The starting design is a 93-residue helical minibinder against Cas2, a bacterial CRISPR-associated endoribonuclease.

Target sequence: MRMLVFFDLPVVSKADRRAYTVFRRFLLNDGYDMIQFSVYGRILNGTDAAQKHMQRLLANLPSEGSVRVLTVTEKQFASMKLLVGLPLFQEKKVNAAQIALF

Starting binder sequence: SYREVQRFADRFIDAIFELLDRIKDDPSLTFAERLRLLEDFFASRAEAFRRQFGGVSDPELRRYFFEFYRGAASGLFRMALGVLEALDAAARQ

Here is the predicted structure of the unmutated complex.
């Protein structure tokens, strides 16, 4: 089993960015890995792992924004597809150096 | 390694927040100048990622690293651009 955490936190103020960093640090220290920006996942080992990590998550929630949690099987996680949106960068006219180097 | 990509991403997020703090507090910068600094920063991070991970010999692993980085960088750029736009809108009031 794998526990996925999706969050959307405010980042405009310096205090907002500090709260974002605090929550992200908690996730990393609790054994989550970044999947993409604001999406983190960790493996759940044993029968009590989901409840334990949910309790730790609830004790460390940020005061603003949203946090969503989904538990999936390892088979479901392994089947995840990364669909890259190169046309999105072209449409936004983002700095080509960010994209073209890859 | 996978762990090294995670550390790179972690440092990237820290560095973009530090940049935003610095350029937000500089009253001598215009919006266009802040945007240029942001773009230059992302170009520099893309080059650093290429240097560190571009030589990975396993093509599937290399593709995974660059796809991961590109997704992360896209989200971070949109976030940082949104912060600069919010600052610019507030300054016009």
């Amino acid at each position: 089993m794998r526990m996925l955490v999706f969050f959307d936190l405010p980042v405009v103020s310096k205090a907002d960015r500090r709260a974002y960093t605090v929550f992200r640090r908690f996730l990393l220290n609790d054994g989550y890995d970044m999947i993409q920006f604001s999406v983190y996942g960790r493996i759940l080992n044993g029968t009590d792992a989901a409840q334990k990590h949910m309790q730790r998550l609830l004790a460390n929630l940020p005061s603003e924004g949203s946090v969503r949690v989904l538990t999936v099987t390892e088979k479901q996680f392994a089947s995840m597809k990364l669909l890259v949106g190169l046309p999105l960068f072209q449409e936004k006219k983002v700095n080509a150096a960010q994209i073209a180097l890859f | 390694s996978y762990r090294e990509v995670q550390r790179f991403a972690d440092r990237f997020i820290d560095a973009i927040f530090e940049l935003l703090d610095r350029i937000k507090d500089d009253p001598s910068l215009t919006f266009a100048e802040r945007l240029r600094l942001l773009e230059d920063f992302f170009a520099s991070r893309a080059e650093a990622f290429r240097r560190q991970f571009g030589g990975v010999s396993d093509p599937e692993l290399r593709r995974y690293f660059f796809e991961f980085y590109r997704g992360a960088a896209s989200g971070l750029f949109r976030m940082a651009l949104g912060v600069l736009e919010a600052l610019d809108a507030a300054a016009r009031q």

Binder helix 1 lies along a basic stretch of the target (K14, R17, R24, R25) and reaches the strand carrying target D33 and M34. Helix 3 covers hydrophobic target residues, including V11, V12, I35, F37 and L82. All structures and binding effects here come from computation, with no experiment behind them.

Each mutant is compared with the parent, meaning the best design so far. Residues belong to the binder unless labelled as the target's.

## Mutant 1: I13S+F17I+E39N

In helix 1, I13 rests against target R24 and M34, and F17 against target R17 and Y20. E39, in helix 2, has no stable partner. This mutant is predicted to bind far worse. It cannot be placed reliably on the target, so its contacts are unknown. Shrinking two neighboring hydrophobic side chains is the likely cause, though no swap is tested separately.

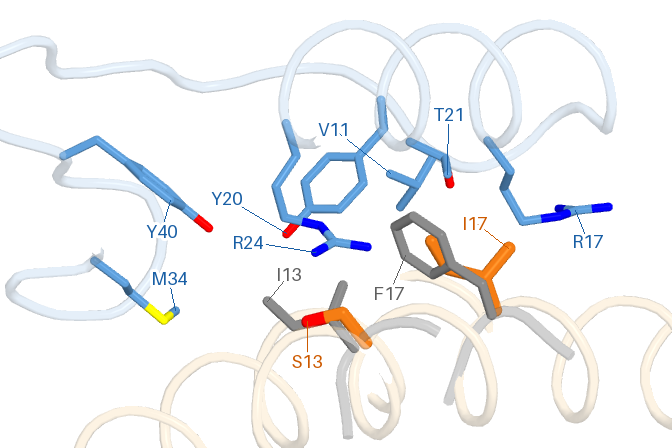
F17I and I13S, with old side chains in gray, new ones in orange, and target residues including R17, Y20, R24 and M34 in blue. Here and below, any dashes link polar atoms that lie close in one sampled model; the discussion ignores those that don't recur across predictions.

## Mutant 2: D14S

D14 in helix 1 forms salt bridges with target R24 and R25. The predicted effect of serine is negative. S14 only grazes the arginines, and a new contact between F17 and target V11 apparently cannot make up for the lost charge pairing.

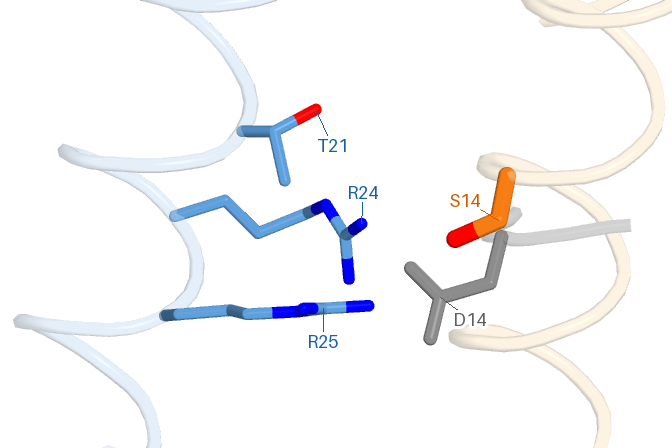
D14S beside target T21, R24 and R25.

## Mutant 3: K24E

K24 in helix 1 holds a positive charge close to target R17. With glutamate there, the design is expected to be a stronger binder. E24 forms a salt bridge with target R17 and hydrogen-bonds to the backbone of target K14, whose side chain now pairs with binder D25. Turning repulsion into attraction probably explains the gain. K24E is carried forward.

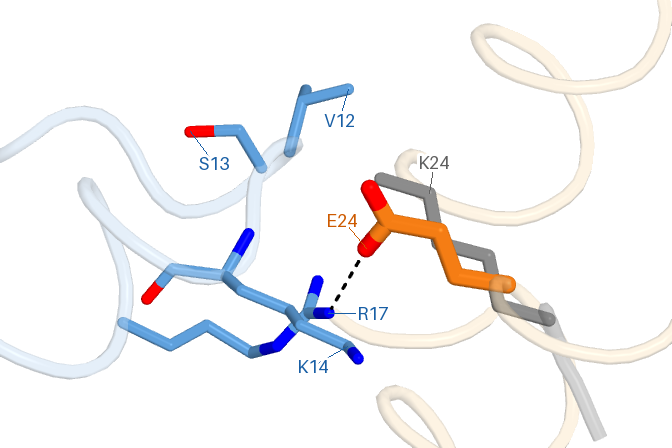
K24E with target V12, S13, K14 and R17.

## Mutant 4: D10W+L35K+F49W

D10 in helix 1 pairs with target R24 and R25. In helix 2, L35 brushes target Q90 and F49 has no regular contact. The combination is predicted to be damaging. W10 lies against target R24, L28 and Y40, while K35 and W49 find no partner. The binder moves, separating R70 from target V84 and F77 from target V94. Trading salt bridges for a bulky ring may be responsible, but the other swaps could contribute.

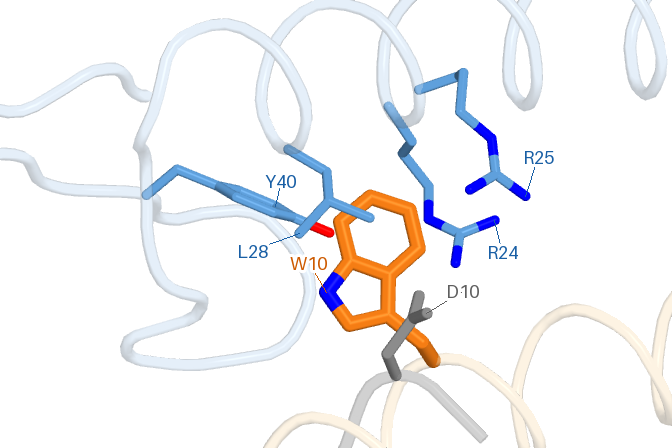
D10W among target R24, R25, L28 and Y40.

## Mutant 5: E39R

In the current parent, E39 forms a salt bridge with target K93. Reversing its charge is predicted to be tolerated, with no real gain, so the parent stays. R39 skims target A96 and A100, and the binder resettles with F77 on target L101 instead of V94. This helix 2 salt bridge seems dispensable.

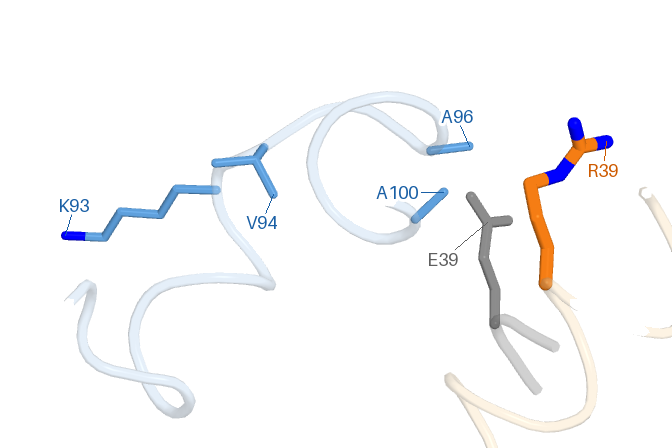
E39R near target K93, V94, A96 and A100.

## Mutant 6: L61E+Y64F+S74R

All three positions are in helix 3. L61 and Y64 have no lasting contact, and S74 hydrogen-bonds to target E91. The mutant is predicted to bind better and becomes the parent. F64 settles against target L82, R74 lightly touches target V84 and G85, and E61 stays free. Removing the tyrosine hydroxyl plausibly suits the ring to a leucine neighbor, but the credit belongs to the set.

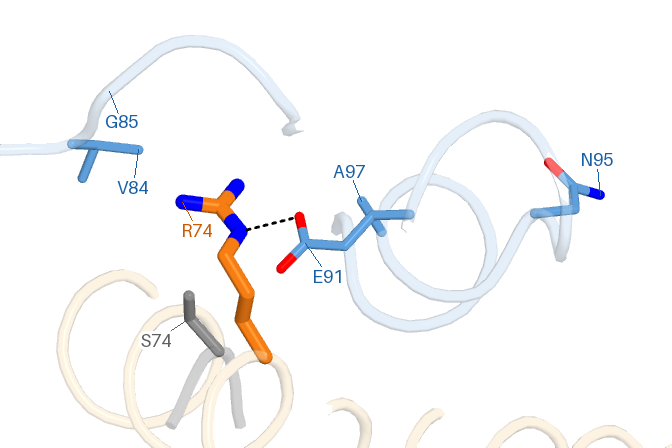
S74R with nearby target residues including V84, G85 and E91.

## Mutant 7: L20E

L20 in helix 1 leans on target R17. The glutamate version is expected to be a weaker binder. E20 still touches that arginine but forms no salt bridge. The binder repositions, gaining some contacts while I13 loses target M34 and R70 loses target V84. Leucine may better suit the arginine's hydrocarbon stem, so a nearby positive charge is not enough reason to add an acid.

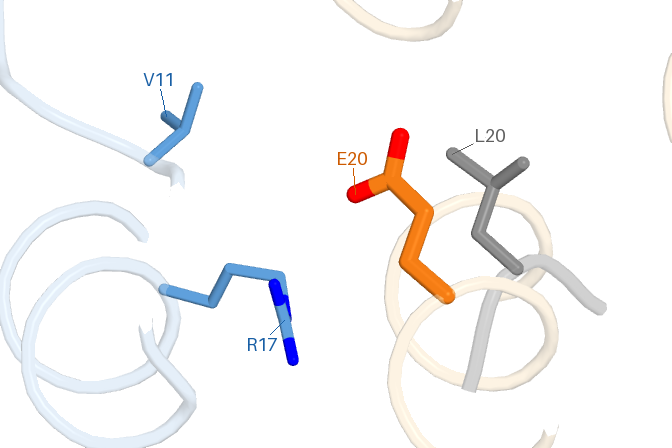
L20E next to target V11 and R17.

## Mutant 8: E47R

E47 in helix 2 makes no consistent contact with the target. The predicted effect is neutral, and the swap is not kept. R47 also stays clear. Elsewhere, R70 gains a hydrogen bond to the backbone of target F102, and R74 to that of target G85 and L86, so extra modelled bonds need not bring a benefit.

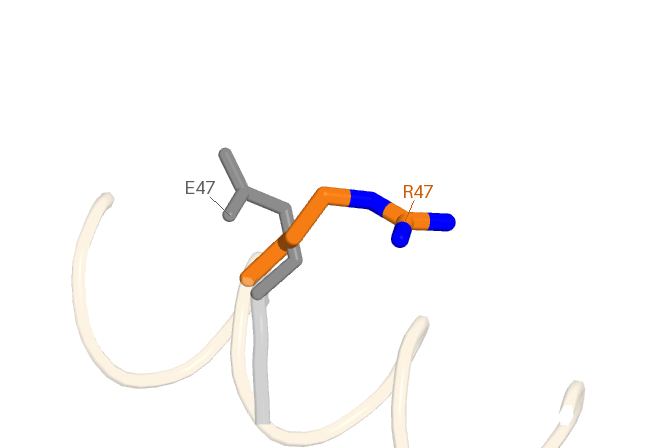
E47R, with no target residue close enough to draw.

## Mutant 9: Y2R+D25L+F66W

Y2 rests on and hydrogen-bonds to target D33, D25 pairs with target K14, and F66 in helix 3 meets target F102. Together the swaps are predicted to be damaging. None of the replacements holds a contact, even R2, whose charge might seem suited to target D33. The binder also moves, loosening Q6 from target M34 and R70 from target V84. The losses probably add up.

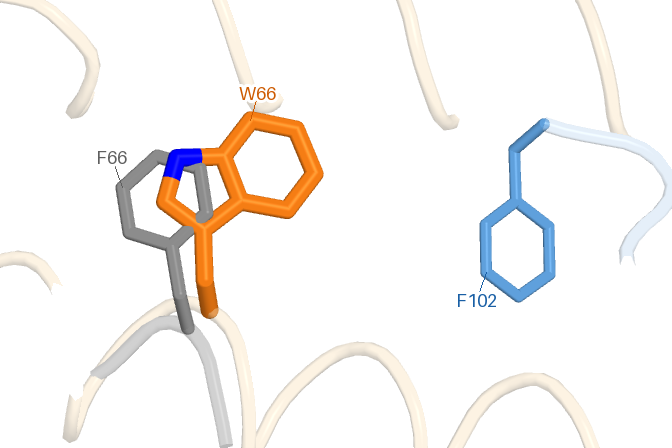
F66W beside target F102.

## Mutant 10: F49I+R78Q+A86W

F49 in helix 2 and R78 in helix 3 lack stable partners, while A86 sits against target V12. This mutant is predicted to bind worse. I49 reaches target F102, Q78 grazes target L88, Q90 and E91, and W86 keeps target V12. Several contacts appear elsewhere, but F68 comes off target M34. That loss may outweigh the additions, although the contacts give no clear explanation.

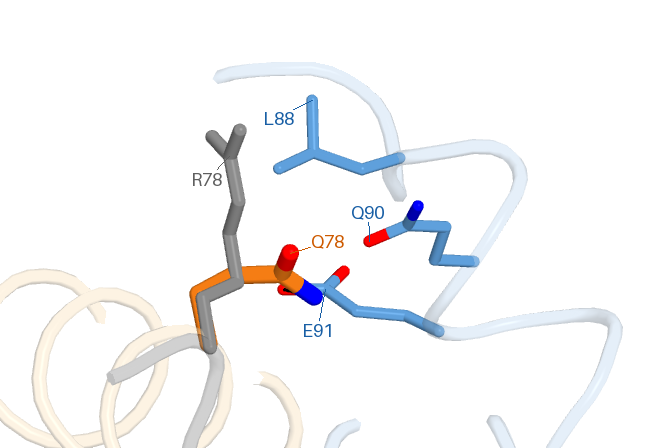
R78Q near target L88, Q90 and E91.

## Mutant 11: Y2N+D10H+E24Y

Along helix 1, Y2 engages target D33, D10 bridges to target R24 and R25, and E24 to target R17. The set is predicted to be tolerated, leaving the parent in place. N2 keeps a hydrogen bond to target D33, and Y24 lies on target K14. H10 hydrogen-bonds to target R24 and also nestles against target L28, M34 and Y40. These contacts may offset the missing salt bridges and the separation of F64 from target L82.

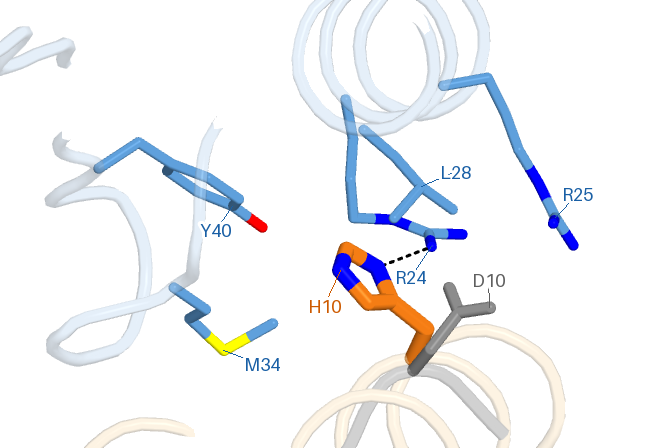
D10H among target R24, R25, L28, M34 and Y40.

## Mutant 12: R50I

R50 in helix 2 has no persistent target contact. Isoleucine here has a negative predicted effect. I50 only brushes target Q98, while over on helix 1, Y2 and Q6 lose their packing against target D33 and M34, respectively. The local contacts do not explain this, and the effect may be indirect.

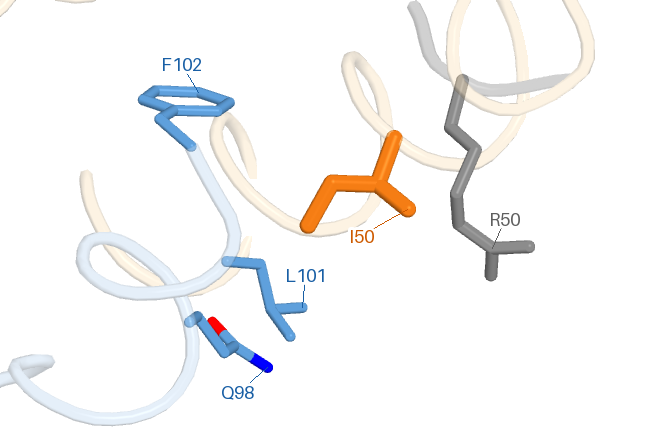
R50I with target Q98, L101 and F102.

## Mutant 13: D10M

D10, the partner of target R24 and R25, now changes alone. The result is expected to be a weaker binder. M10 touches target L28, and the binder slides, pulling Y2 and Q6 off the target's D33 and M34 strand. Taken with the tryptophan and histidine mutants, this suggests that position 10 needs a salt bridge or hydrogen bond to target R24, which packing alone does not replace.

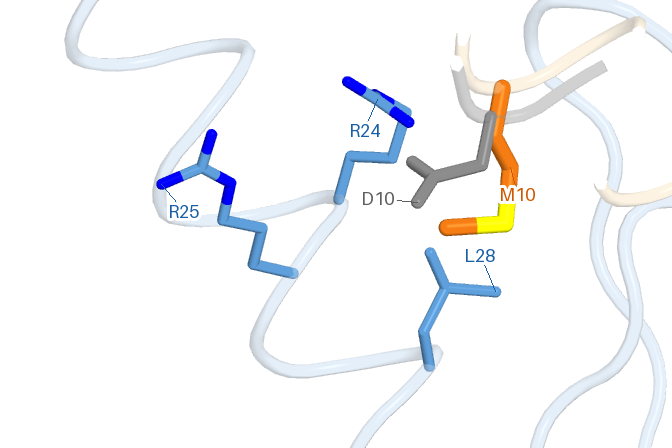
D10M beside target R24, R25 and L28.

## Mutant 14: Y69F

Y69 in helix 3 has no regular partner on the target. The mutant is predicted to bind about as well as the parent and is not kept. F69 picks up target F102 as F66 lets go of it, which looks like an even exchange of aromatic contacts.

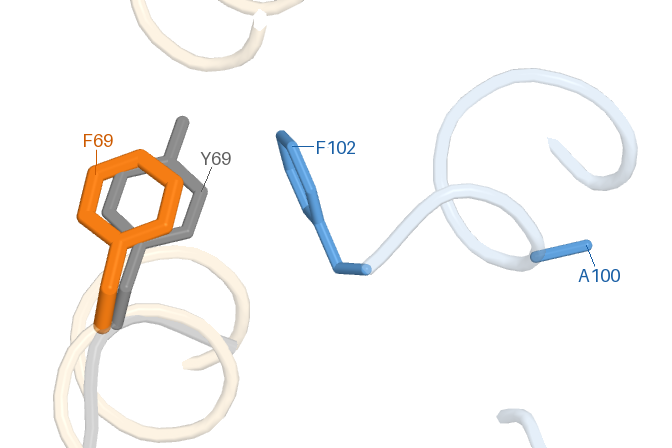
Y69F near target A100 and F102.

## Mutant 15: F17D+R70W+R74Y

F17 lies against target R17 and Y20. In helix 3, R70 rests on target V84 and R74 skims target V84 and G85. The predicted effect is strongly negative. D17 forms a salt bridge with target R17 but gives up target Y20. The binder reorients, with W70 and Y74 on target I99 and F64 off target L82. Both this mutant and mutant 1 remove the ring at position 17, which suggests it matters, though neither isolates it.

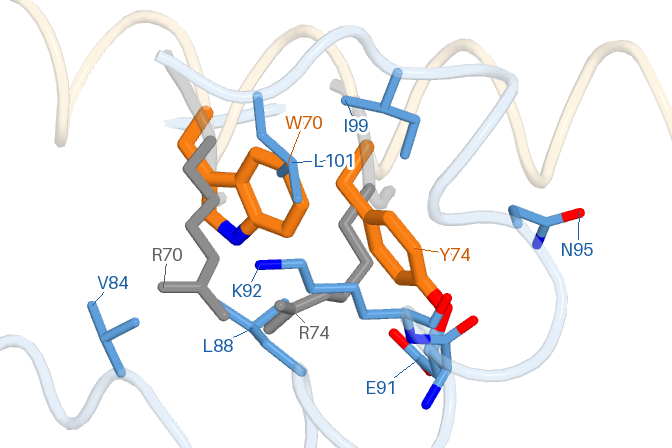
R70W and R74Y with target residues including V84, L88 and I99.

## Mutant 16: A9M+A73S+L87F

A9 in helix 1 scarcely reaches target M34. In helix 3, A73 has no firm contact and L87 just grazes target V12. The combination is predicted to be advantageous and becomes the parent. M9 now fits against target M34 and F87 against target V12, while S73 remains unengaged. E24 also settles onto target K14. Larger hydrophobic side chains probably fill two loose spots, but their separate contributions are unknown.

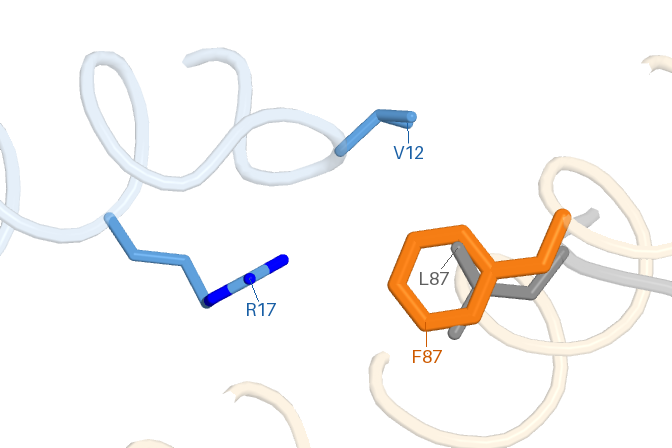
L87F beside target V12 and R17.

## Mutant 17: D14K+F17Y+F68W

D14 pairs with target R24 and R25, F17 meets target R17 and Y20, and F68 covers target M34 and I35. This mutant is predicted to bind worse. Both new rings keep those partners, and W68 adds a hydrogen bond to the backbone of target I35. However, binder K14 puts a positive charge near target R25, and E67 loses target L82. Given D14S, the charge reversal is the likeliest cause.

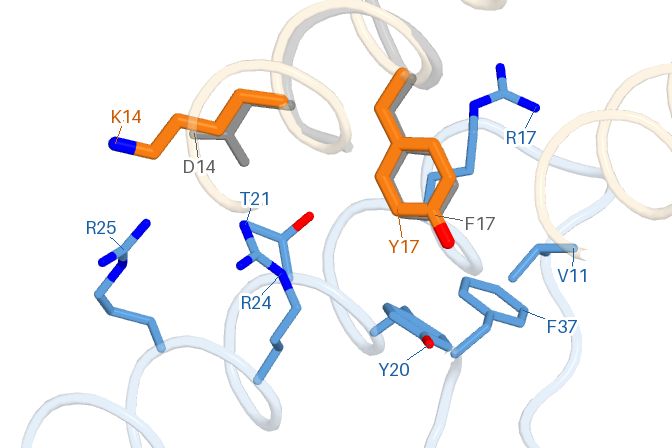
F17Y and D14K with target residues including R17, Y20, R24 and R25.

## The final design and what the target favors

The best design is mutant 16, which carries A9M+K24E+L61E+Y64F+A73S+S74R+L87F and is predicted to bind far better than the start. Its interface is modelled with confidence.

Final binder sequence: SYREVQRFMDRFIDAIFELLDRIEDDPSLTFAERLRLLEDFFASRAEAFRRQFGGVSDPEERRFFFEFYRGASRGLFRMALGVLEAFDAAARQ

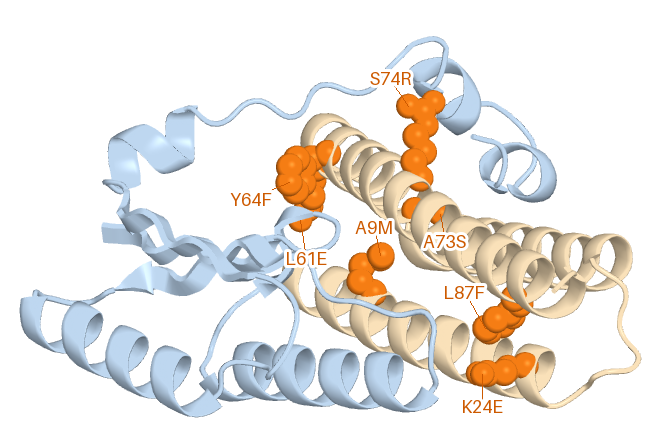
The final complex, with the target in pale blue, the binder in pale orange, and side chains that differ from the start as orange spheres.

On helix 1, the predictions favor acids facing the target's basic stretch: D10 and D14 for target R24 and R25, and D21, E24 and D25 for target K14 and R17. Single swaps support positions 10, 14 and 24, although histidine at 10 and tyrosine at 24 are tolerated in one combination. Between the charges, they favor hydrophobic I13 and L20 and an aromatic ring at 17, with Y2 and Q6 holding the target's strand.

The rest of the modelled interface mainly calls for nonpolar packing: M9 and F68 on target M34, F64 on target L82, and L76, M79, V83, A86 and F87 across target V11, V12 and F37. Support here comes from grouped swaps and contacts, so it is less specific.

The predictions argue against positive charge at 14 or 24, an acid at 20, a purely hydrophobic residue at 10, and probably losing the ring at 17. No mutant with a helix 2 swap improves predicted binding, and new contacts with the target's C-terminal tail bring no evident gain.